A nanobody against a bacterial DUF1905 domain-containing protein

The starting design was a 126-residue nanobody that sat against the strands and neighboring loops of a bacterial DUF1905 domain-containing protein. All structures and binding effects here were computed rather than measured.

Target: MKPKTYTFKAKLWIYPGNTAWHFVTINKVLAKKINDDRMEPRGGWGSIPMTVSVGDTVWDTSIFWSKDGTFLLPIKNEVRKKEGIYADDTVHVTLATRHR

Starting nanobody: EVQLVESGGGLVQAGDSLRLSCTASGRTLSDYPMAWFRQAPGKEREFVSVIIAPAGLTDYADSVRGRFSISADSAKNTVYLQMNSLKPEDTAVYYCAVARDILVLRTRDQLSDAHWGQGTQVTVSS

Here is the predicted structure of the unmutated complex.
């Protein structure tokens, strides 16, 4: 199956907790498009595997469903350090679907 | 239907280590948020640790940080909790849980969307 790609900008934010997890939110409009583009039915569980590009860094992860109809994309520390991005920055993101 | 089975509990002395296992059946769950909670007698179930293995994310309750370590083996559909330097205060039934929404596992207000195991007893004597 041919990968589908999505490009967007989103603000980096910190999830409150004991470890400062950093996410960007994939808004409801794009989340709906990602869901609509899927060849497989959602089972109501889990994540969608993605290859992610931010600046010069490419890595594999997943996007995680939130009950408000969005997805959350974690931006791990090594990517943030390499790309010099911090909470409240706008991050330019490219997602590409991948097989599990 | 998803089912979670915990194992590895037991009776140990303060300062000892234990490793708990949680094996999922019915579906592959290693790419979902998975967590450990515990419930001591007369207390509410409390958060212990969470892993989101595909994202390389872990978190811990302050009371166990530095002593407990969560990990996953996706080939075995299993999540582990390595518990070191155990204290009598760690005595509880330990439950594993899986959820589709990561934010649910971290709040005291989770109501319905998580699947829970039956629990495994950990008893730490002084």
């Amino acid at each position: 199956m041919k990968p589908k790609t999505y490009t967007f900008k989103a603000k980096l934010w910190i999830y409150p907790g004991n470890t400062a997890w950093h996410f960007v939110t994939i808004n409801k409009v794009l989340a709906k498009k990602i869901n609509d583009d899927r060849m497989e039915p959602r089972g109501g569980w889990g994540s969608i595997p993605m290859t992610v590009s931010v600046g010069d860094t490419v890595w594999d992860t997943s996007i995680f469903w939130s009950k408000d109809g969005t997805f959350l994309l974690p931006i791990k520390n090594e990517v943030r350090k390499k790309e010099g991005i911090y909470a409240d920055d706008t991050v330019h993101v490219t997602l590409a679907t991948r097989h599990r | 239907e998803v089912q979670l089975v915990e194992s590895g509990g037991g009776l140990v002395q303060a300062g000892d280590s234990l490793r708990l296992s949680c094996t999922a059946s019915g579906r592959t769950l290693s790419d979902y948020p998975m967590a450990w909670f515990r419930q001591a007698p007369g207390k509410e179930r409390e958060f212990v640790s969470v892993i989101i293995a595909p994202a390389g994310l872990t978190d811990y309750a302050d009371s166990v940080r530095g002593r407990f370590s969560i990990s996953a083996d996706s080939a075995k559909n299993t999540v582990y909790l390595q518990m070191n330097s155990l204290k009598p205060e760690d005595t509880a039934v330990y439950y594993c849980a899986v959820a589709r929404d990561i934010l649910v596992l971290r709040t005291r207000d989770q109501l319905s969307d998580a699947h829970w195991g039956q629990g495994t007893q950990v008893t730490v004597s002084s």

Residues are numbered sequentially along each chain, without an antibody numbering scheme. The binder's CDR1 lay against the target's Trp45, Gly46 and Ser47. CDR2 covered the target's Trp21, Phe23, Phe64 and Pro74 and, with nearby framework residues, hydrogen-bonded to its Asn18 and Thr19. CDR3 reached the target's Tyr15, Phe23, Trp45, Trp65 to Lys67, and Leu72. Every substitution was made in the binder, on the running best.

1. The first mutant was R27G+D31K. In CDR1, Arg27 had rested on the target's Trp45, while Asp31 had a backbone hydrogen bond to the target's Ser47 and a salt bridge to the target's Arg100. Relative to the running best, the pair was predicted to strongly disfavor complex formation. No reliable pose emerged. Lysine may have been repelled by the target's arginine, though the loss of Arg27 could also have mattered.

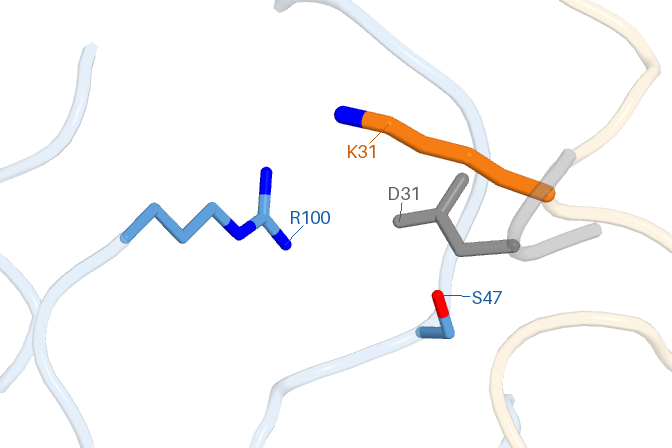
D31K beside the target's Ser47 and Arg100, with the old side chain gray, the new one orange and target residues blue. Each close-up shows one of several predicted models, with close polar atoms joined by dashes; the text counts only contacts that most of the models share.

2. R106G removed a CDR3 side chain that had leaned on the target's Tyr15. Predicted association was disfavored relative to the running best. Glycine made no lasting contact, and the binder's Leu57 and Arg65 also lost interactions, perhaps because the loop became more flexible.

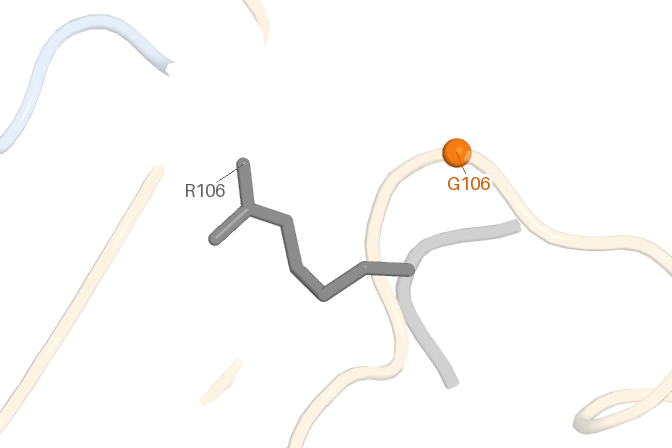
R106G, with the old binder overlaid on the new pose and no target residue near enough to draw.

3. T58A changed a CDR2 residue whose backbone had hydrogen-bonded to the target's Trp21. It was predicted to be unfavorable for binding. Alanine only grazed Trp21, suggesting that the branched threonine had helped hold the backbone in position.

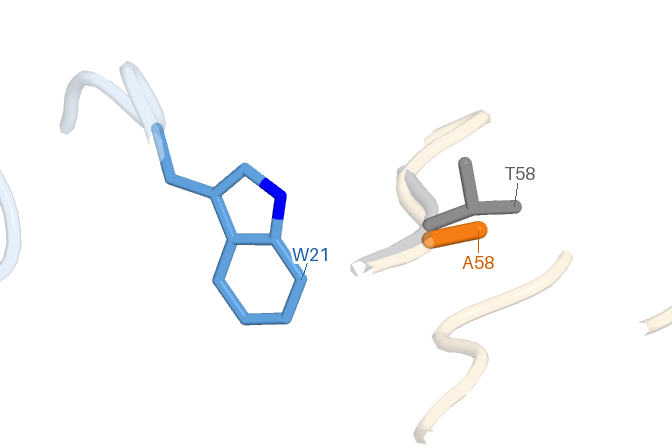
T58A beside the target's Trp21.

4. D31R+A55L replaced Asp31, partner of the target's Ser47 and Arg100, and Ala55, which had nestled against the target's Phe64 and Pro74. Modelled binding moved sharply downward, and no pose could be trusted. Charge repulsion at 31, crowding at 55, or both could have been responsible.

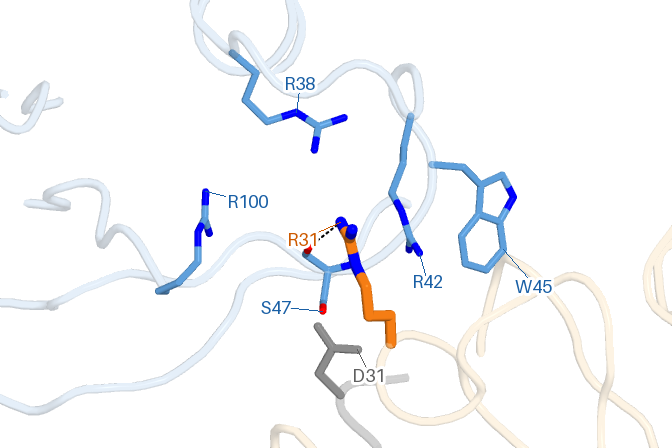
D31R with the target's Arg38, Arg42, Trp45, Ser47 and Arg100.

5. In L57K+T58L, Leu57 had lain against the target's Trp21 and Phe23, and Thr58 had made the backbone bond to Trp21. The change was predicted to hurt badly, and the binder's placement became uncertain. A charge on that aromatic patch was plausibly costly, but the threonine was gone too.

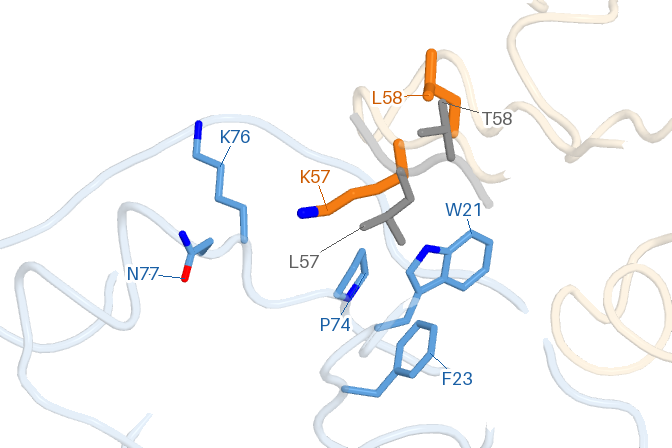
L57K+T58L with the target's Trp21, Phe23, Pro74, Lys76 and Asn77.

6. I52L+D101Y+R106I spanned CDR2 and CDR3. Ile52 had touched the target's Trp21 and Phe64, Asp101 its Trp65, Ser66 and Lys67 backbone, and Arg106 its Tyr15. This mutant showed improved predicted binding and became the running best. Leu52 kept the same partners, Tyr101 lay along Trp65 to Lys67, and Ile106 contacted Tyr15 and Trp21, with a backbone bond to Tyr15. The binder's Ile102 also gained a backbone-to-backbone bond with Trp65. Better coverage of the aromatic surface may have helped, though no single substitution could be credited.

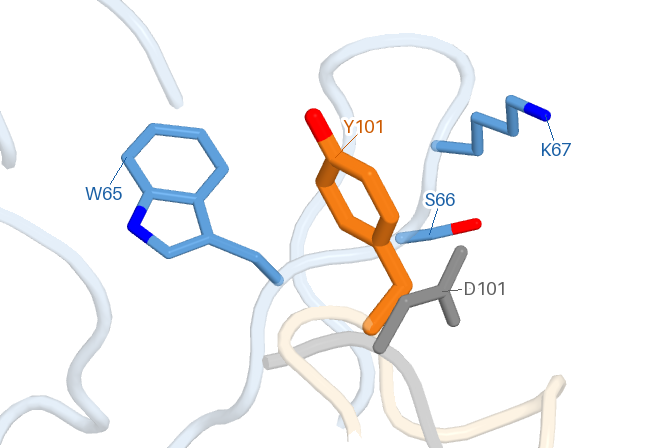
D101Y against the target's Trp65, Ser66 and Lys67.

7. P54S replaced a CDR2 proline that had sat on the target's Phe64. It was predicted to favor complex formation and was carried forward. Serine hydrogen-bonded to the target's Ser47 and Ser62, so a small hydroxyl group probably suited this polar spot better than the proline ring.

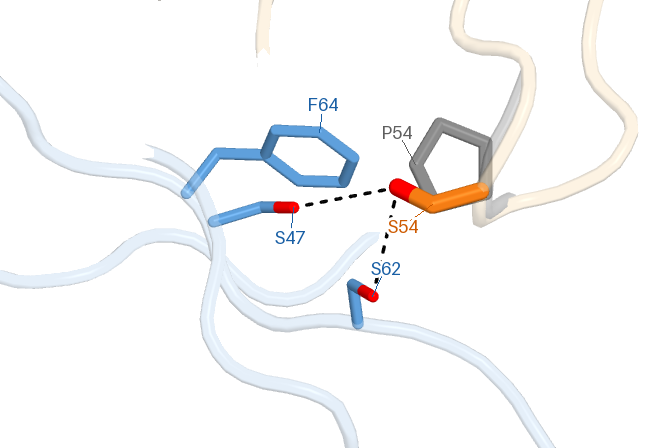
P54S with the target's Ser47, Ser62 and Phe64.

8. Next came R27N+D31G+S54I. Arg27 had been brushing the target's Trp45, Asp31 bonding through its backbone to the target's Ser47, and Ser54 bonding to Ser47 and Ser62. Computed association was weaker than for the running best. Asn27 had no stable partner, Gly31 skimmed the target's Phe64, and Ile54 leaned on its Thr61. The lost hydrogen bonds at 31 and 54 offered a likely explanation.

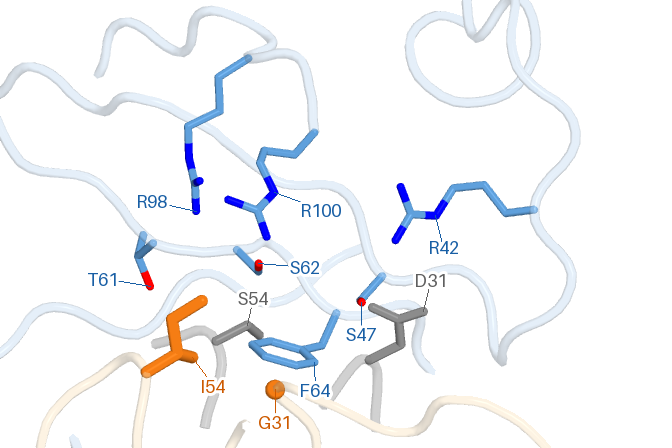
S54I and D31G with the target's Arg42, Ser47, Thr61, Ser62, Phe64, Arg98 and Arg100.

9. D59N neutralized a CDR2 aspartate lying against the target's Thr19 and Trp21. It was expected to be unfavorable for binding. Asparagine kept both contacts, although others slipped, including the bond from the binder's Ser54 to the target's Ser47. The local contacts did not explain the loss.

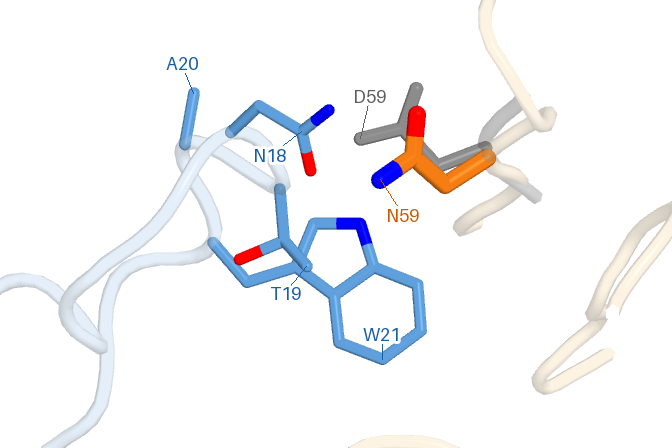
D59N with the target's Asn18, Thr19, Ala20 and Trp21.

10. D31R+L52I+Y101D combined a change at the backbone contact with the target's Ser47 and two reversions. Leu52 had touched the target's Trp21 and Phe64, and Tyr101 its Trp65 to Lys67. Per the model, binding fell steeply. The reverted residues kept those partners, but Arg31 lost the Ser47 bonds and lay against the target's Pro49. Positive charge at 31 was again a suspect, though the reversions may have shared the cost.

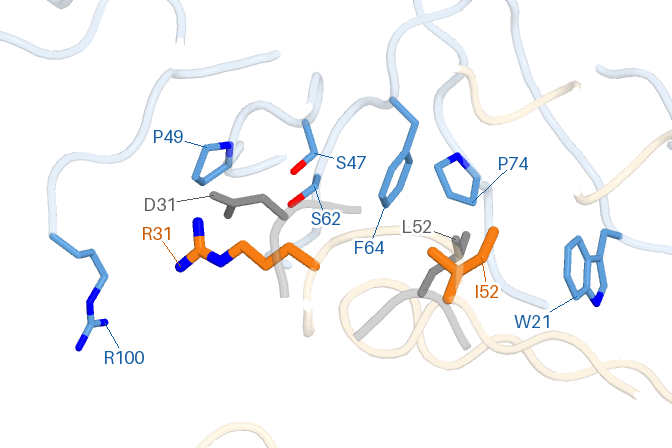
D31R and L52I with the target's Trp21, Ser47, Pro49, Ser62, Phe64, Pro74 and Arg100.

11. S54D put a charge where serine had bonded to the target's Ser47 and Ser62. In the prediction it made essentially no difference, and serine stayed. Aspartate kept the Ser62 bond and exchanged the other for a salt bridge to the target's Arg100, apparently an even trade.

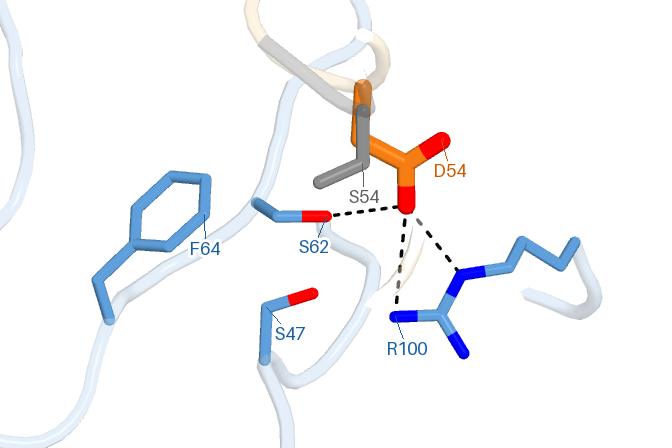
S54D with the target's Ser47, Ser62, Phe64 and Arg100.

12. I106H replaced an isoleucine in contact with the target's Tyr15, Thr19 and Trp21. The mutant showed improved computed binding and became the running best. Histidine only lightly touched the target's Tyr15 and Pro16, but the binder's Thr58 and Asp59 regained hydrogen bonds to Trp21 and the Asn18 backbone. The benefit may have been indirect, letting CDR2 settle against that target loop.

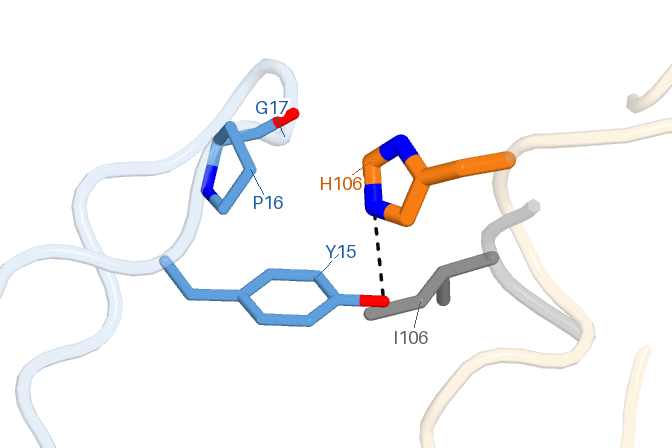
I106H near the target's Tyr15, Pro16 and Gly17, with the old binder overlaid on the new pose.

13. L57F enlarged a residue then resting on the target's Trp21 and Pro74. It was predicted to strongly disfavor complex formation. The ring additionally reached the target's Phe23 and Lys76, yet the binder's Asp59 lost its bonds to the Asn18 and Thr19 backbone. The extra bulk probably shifted CDR2.

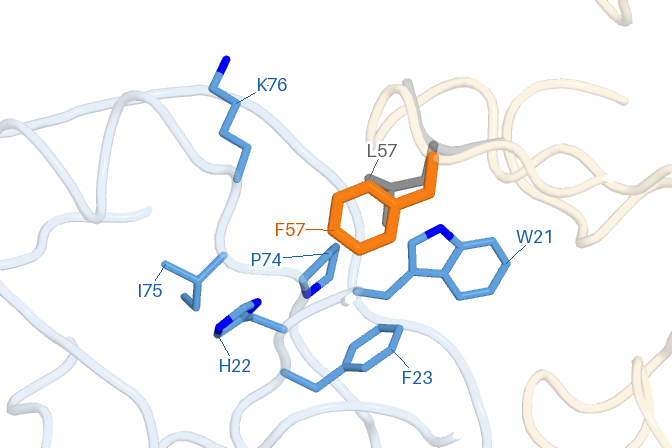
L57F with the target's Trp21, His22, Phe23, Pro74, Ile75 and Lys76.

14. L57I kept the size of that leucine on the target's Trp21 and Pro74 but moved its branch point. Predicted association was far weaker than for the running best. Isoleucine touched only Trp21, and the same Asp59 bonds disappeared. Position 57 thus seemed to need leucine's shape as well as its hydrophobicity.

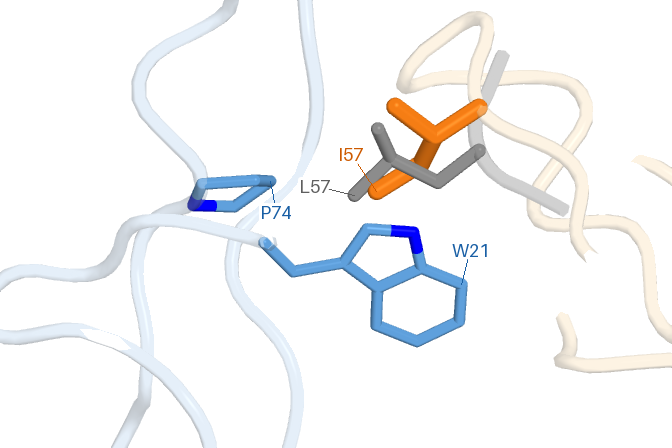
L57I with the target's Trp21 and Pro74.

15. D59H replaced the aspartate, which by then bonded to the backbone of the target's Asn18 and Thr19 and to the Thr19 side chain, while touching Trp21. It was modelled as unfavorable for binding. Histidine stayed against Thr19 and Trp21 but bonded to the target's Gly17 backbone instead, and the binder's Tyr60 lost its bond to Asn18. Together with D59N, this suggested that the loop preferred a compact carboxylate.

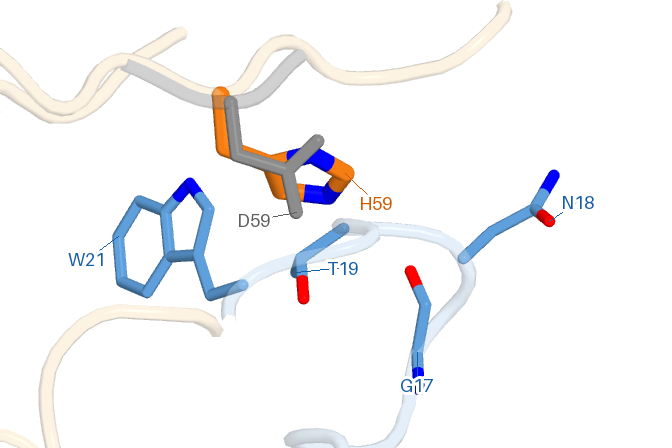
D59H with the target's Gly17, Asn18, Thr19 and Trp21.

16. In D31R+A55I+L105F, Asp31 had engaged the target's Ser47 and Arg100, Ala55 had met its Phe64, and Leu105 had grazed its Tyr15 and Trp21. Modelled binding dropped sharply, leaving no dependable pose. As in mutant 4, a positive charge at 31 came with bulk at 55, and neither could be separated from the other or from L105F.

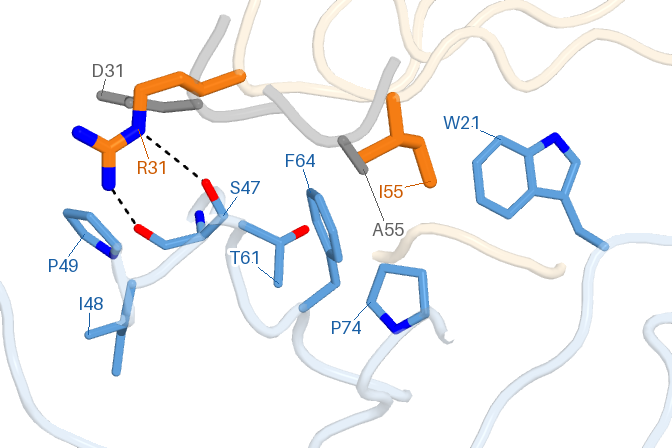
D31R and A55I with the target's Trp21, Ser47, Ile48, Pro49, Thr61, Phe64 and Pro74.

17. D31W+I102V changed the same aspartate, bonded to the target's Ser47 and Arg100, and an isoleucine set among the target's Phe23, Phe64 and Leu72, with a backbone bond to Trp65. The pair was predicted to help and was kept. Trp31 gave up the salt bridge but preserved the backbone bonds to Ser47, Val102 kept all the isoleucine's contacts, and the binder's Ser54 regained its bond to Ser47. The salt bridge therefore appeared dispensable, although which substitution brought the gain remained unclear.

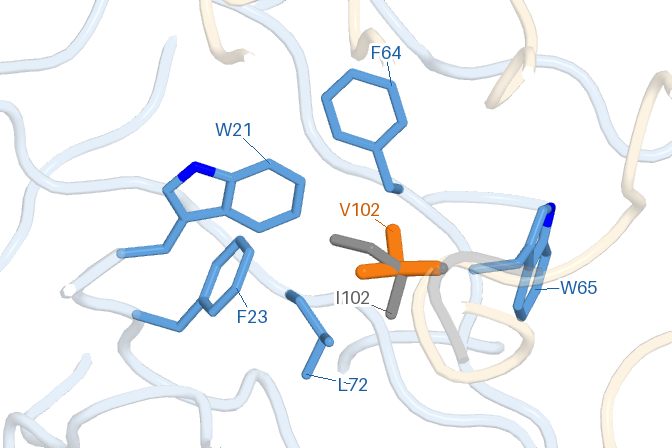
I102V with the target's Trp21, Phe23, Phe64, Trp65 and Leu72.

Mutant 17 was the overall best, carrying D31W+I52L+P54S+D101Y+I102V+R106H. It had a confidently modelled interface and was predicted to bind far better than the start.

Final nanobody: EVQLVESGGGLVQAGDSLRLSCTASGRTLSWYPMAWFRQAPGKEREFVSVILASAGLTDYADSVRGRFSISADSAKNTVYLQMNSLKPEDTAVYYCAVARYVLVLHTRDQLSDAHWGQGTQVTVSS

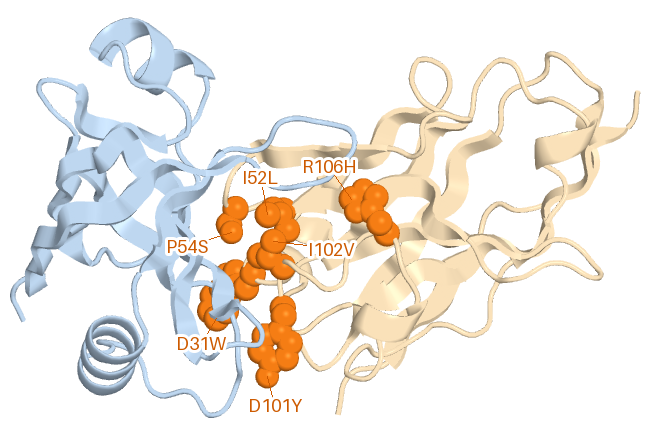
The final complex, with the target pale blue, the binder pale orange and side chains that differ from the start as orange spheres.

For this target, the predictions favored hydrophobic side chains of the right shape, bordered by hydrogen bonds. The binder's Leu52, Ala55, Leu57 and Val102 covered the patch formed by the target's Trp21, Phe23, Phe64, Leu72 and Pro74. The binder's Tyr101 lay along Trp65 to Lys67, while its Tyr32 and Arg100 covered Trp45. Leu52, Tyr101 and Val102 were favored only as parts of combinations.

At the polar edges, the predictions favored Thr58 and Asp59 facing the target's Asn18 to Trp21, serine or aspartate at 54 facing Ser62, and histidine at 106 near Tyr15. Position 31 accepted aspartate or tryptophan, both keeping backbone bonds to the target's Ser47. The predictions argued against replacing Leu57, Thr58 or Asp59, and against glycine at 106. They also pointed away from positive charge at 31 and bulk at 55, though those were only ever tested alongside other substitutions.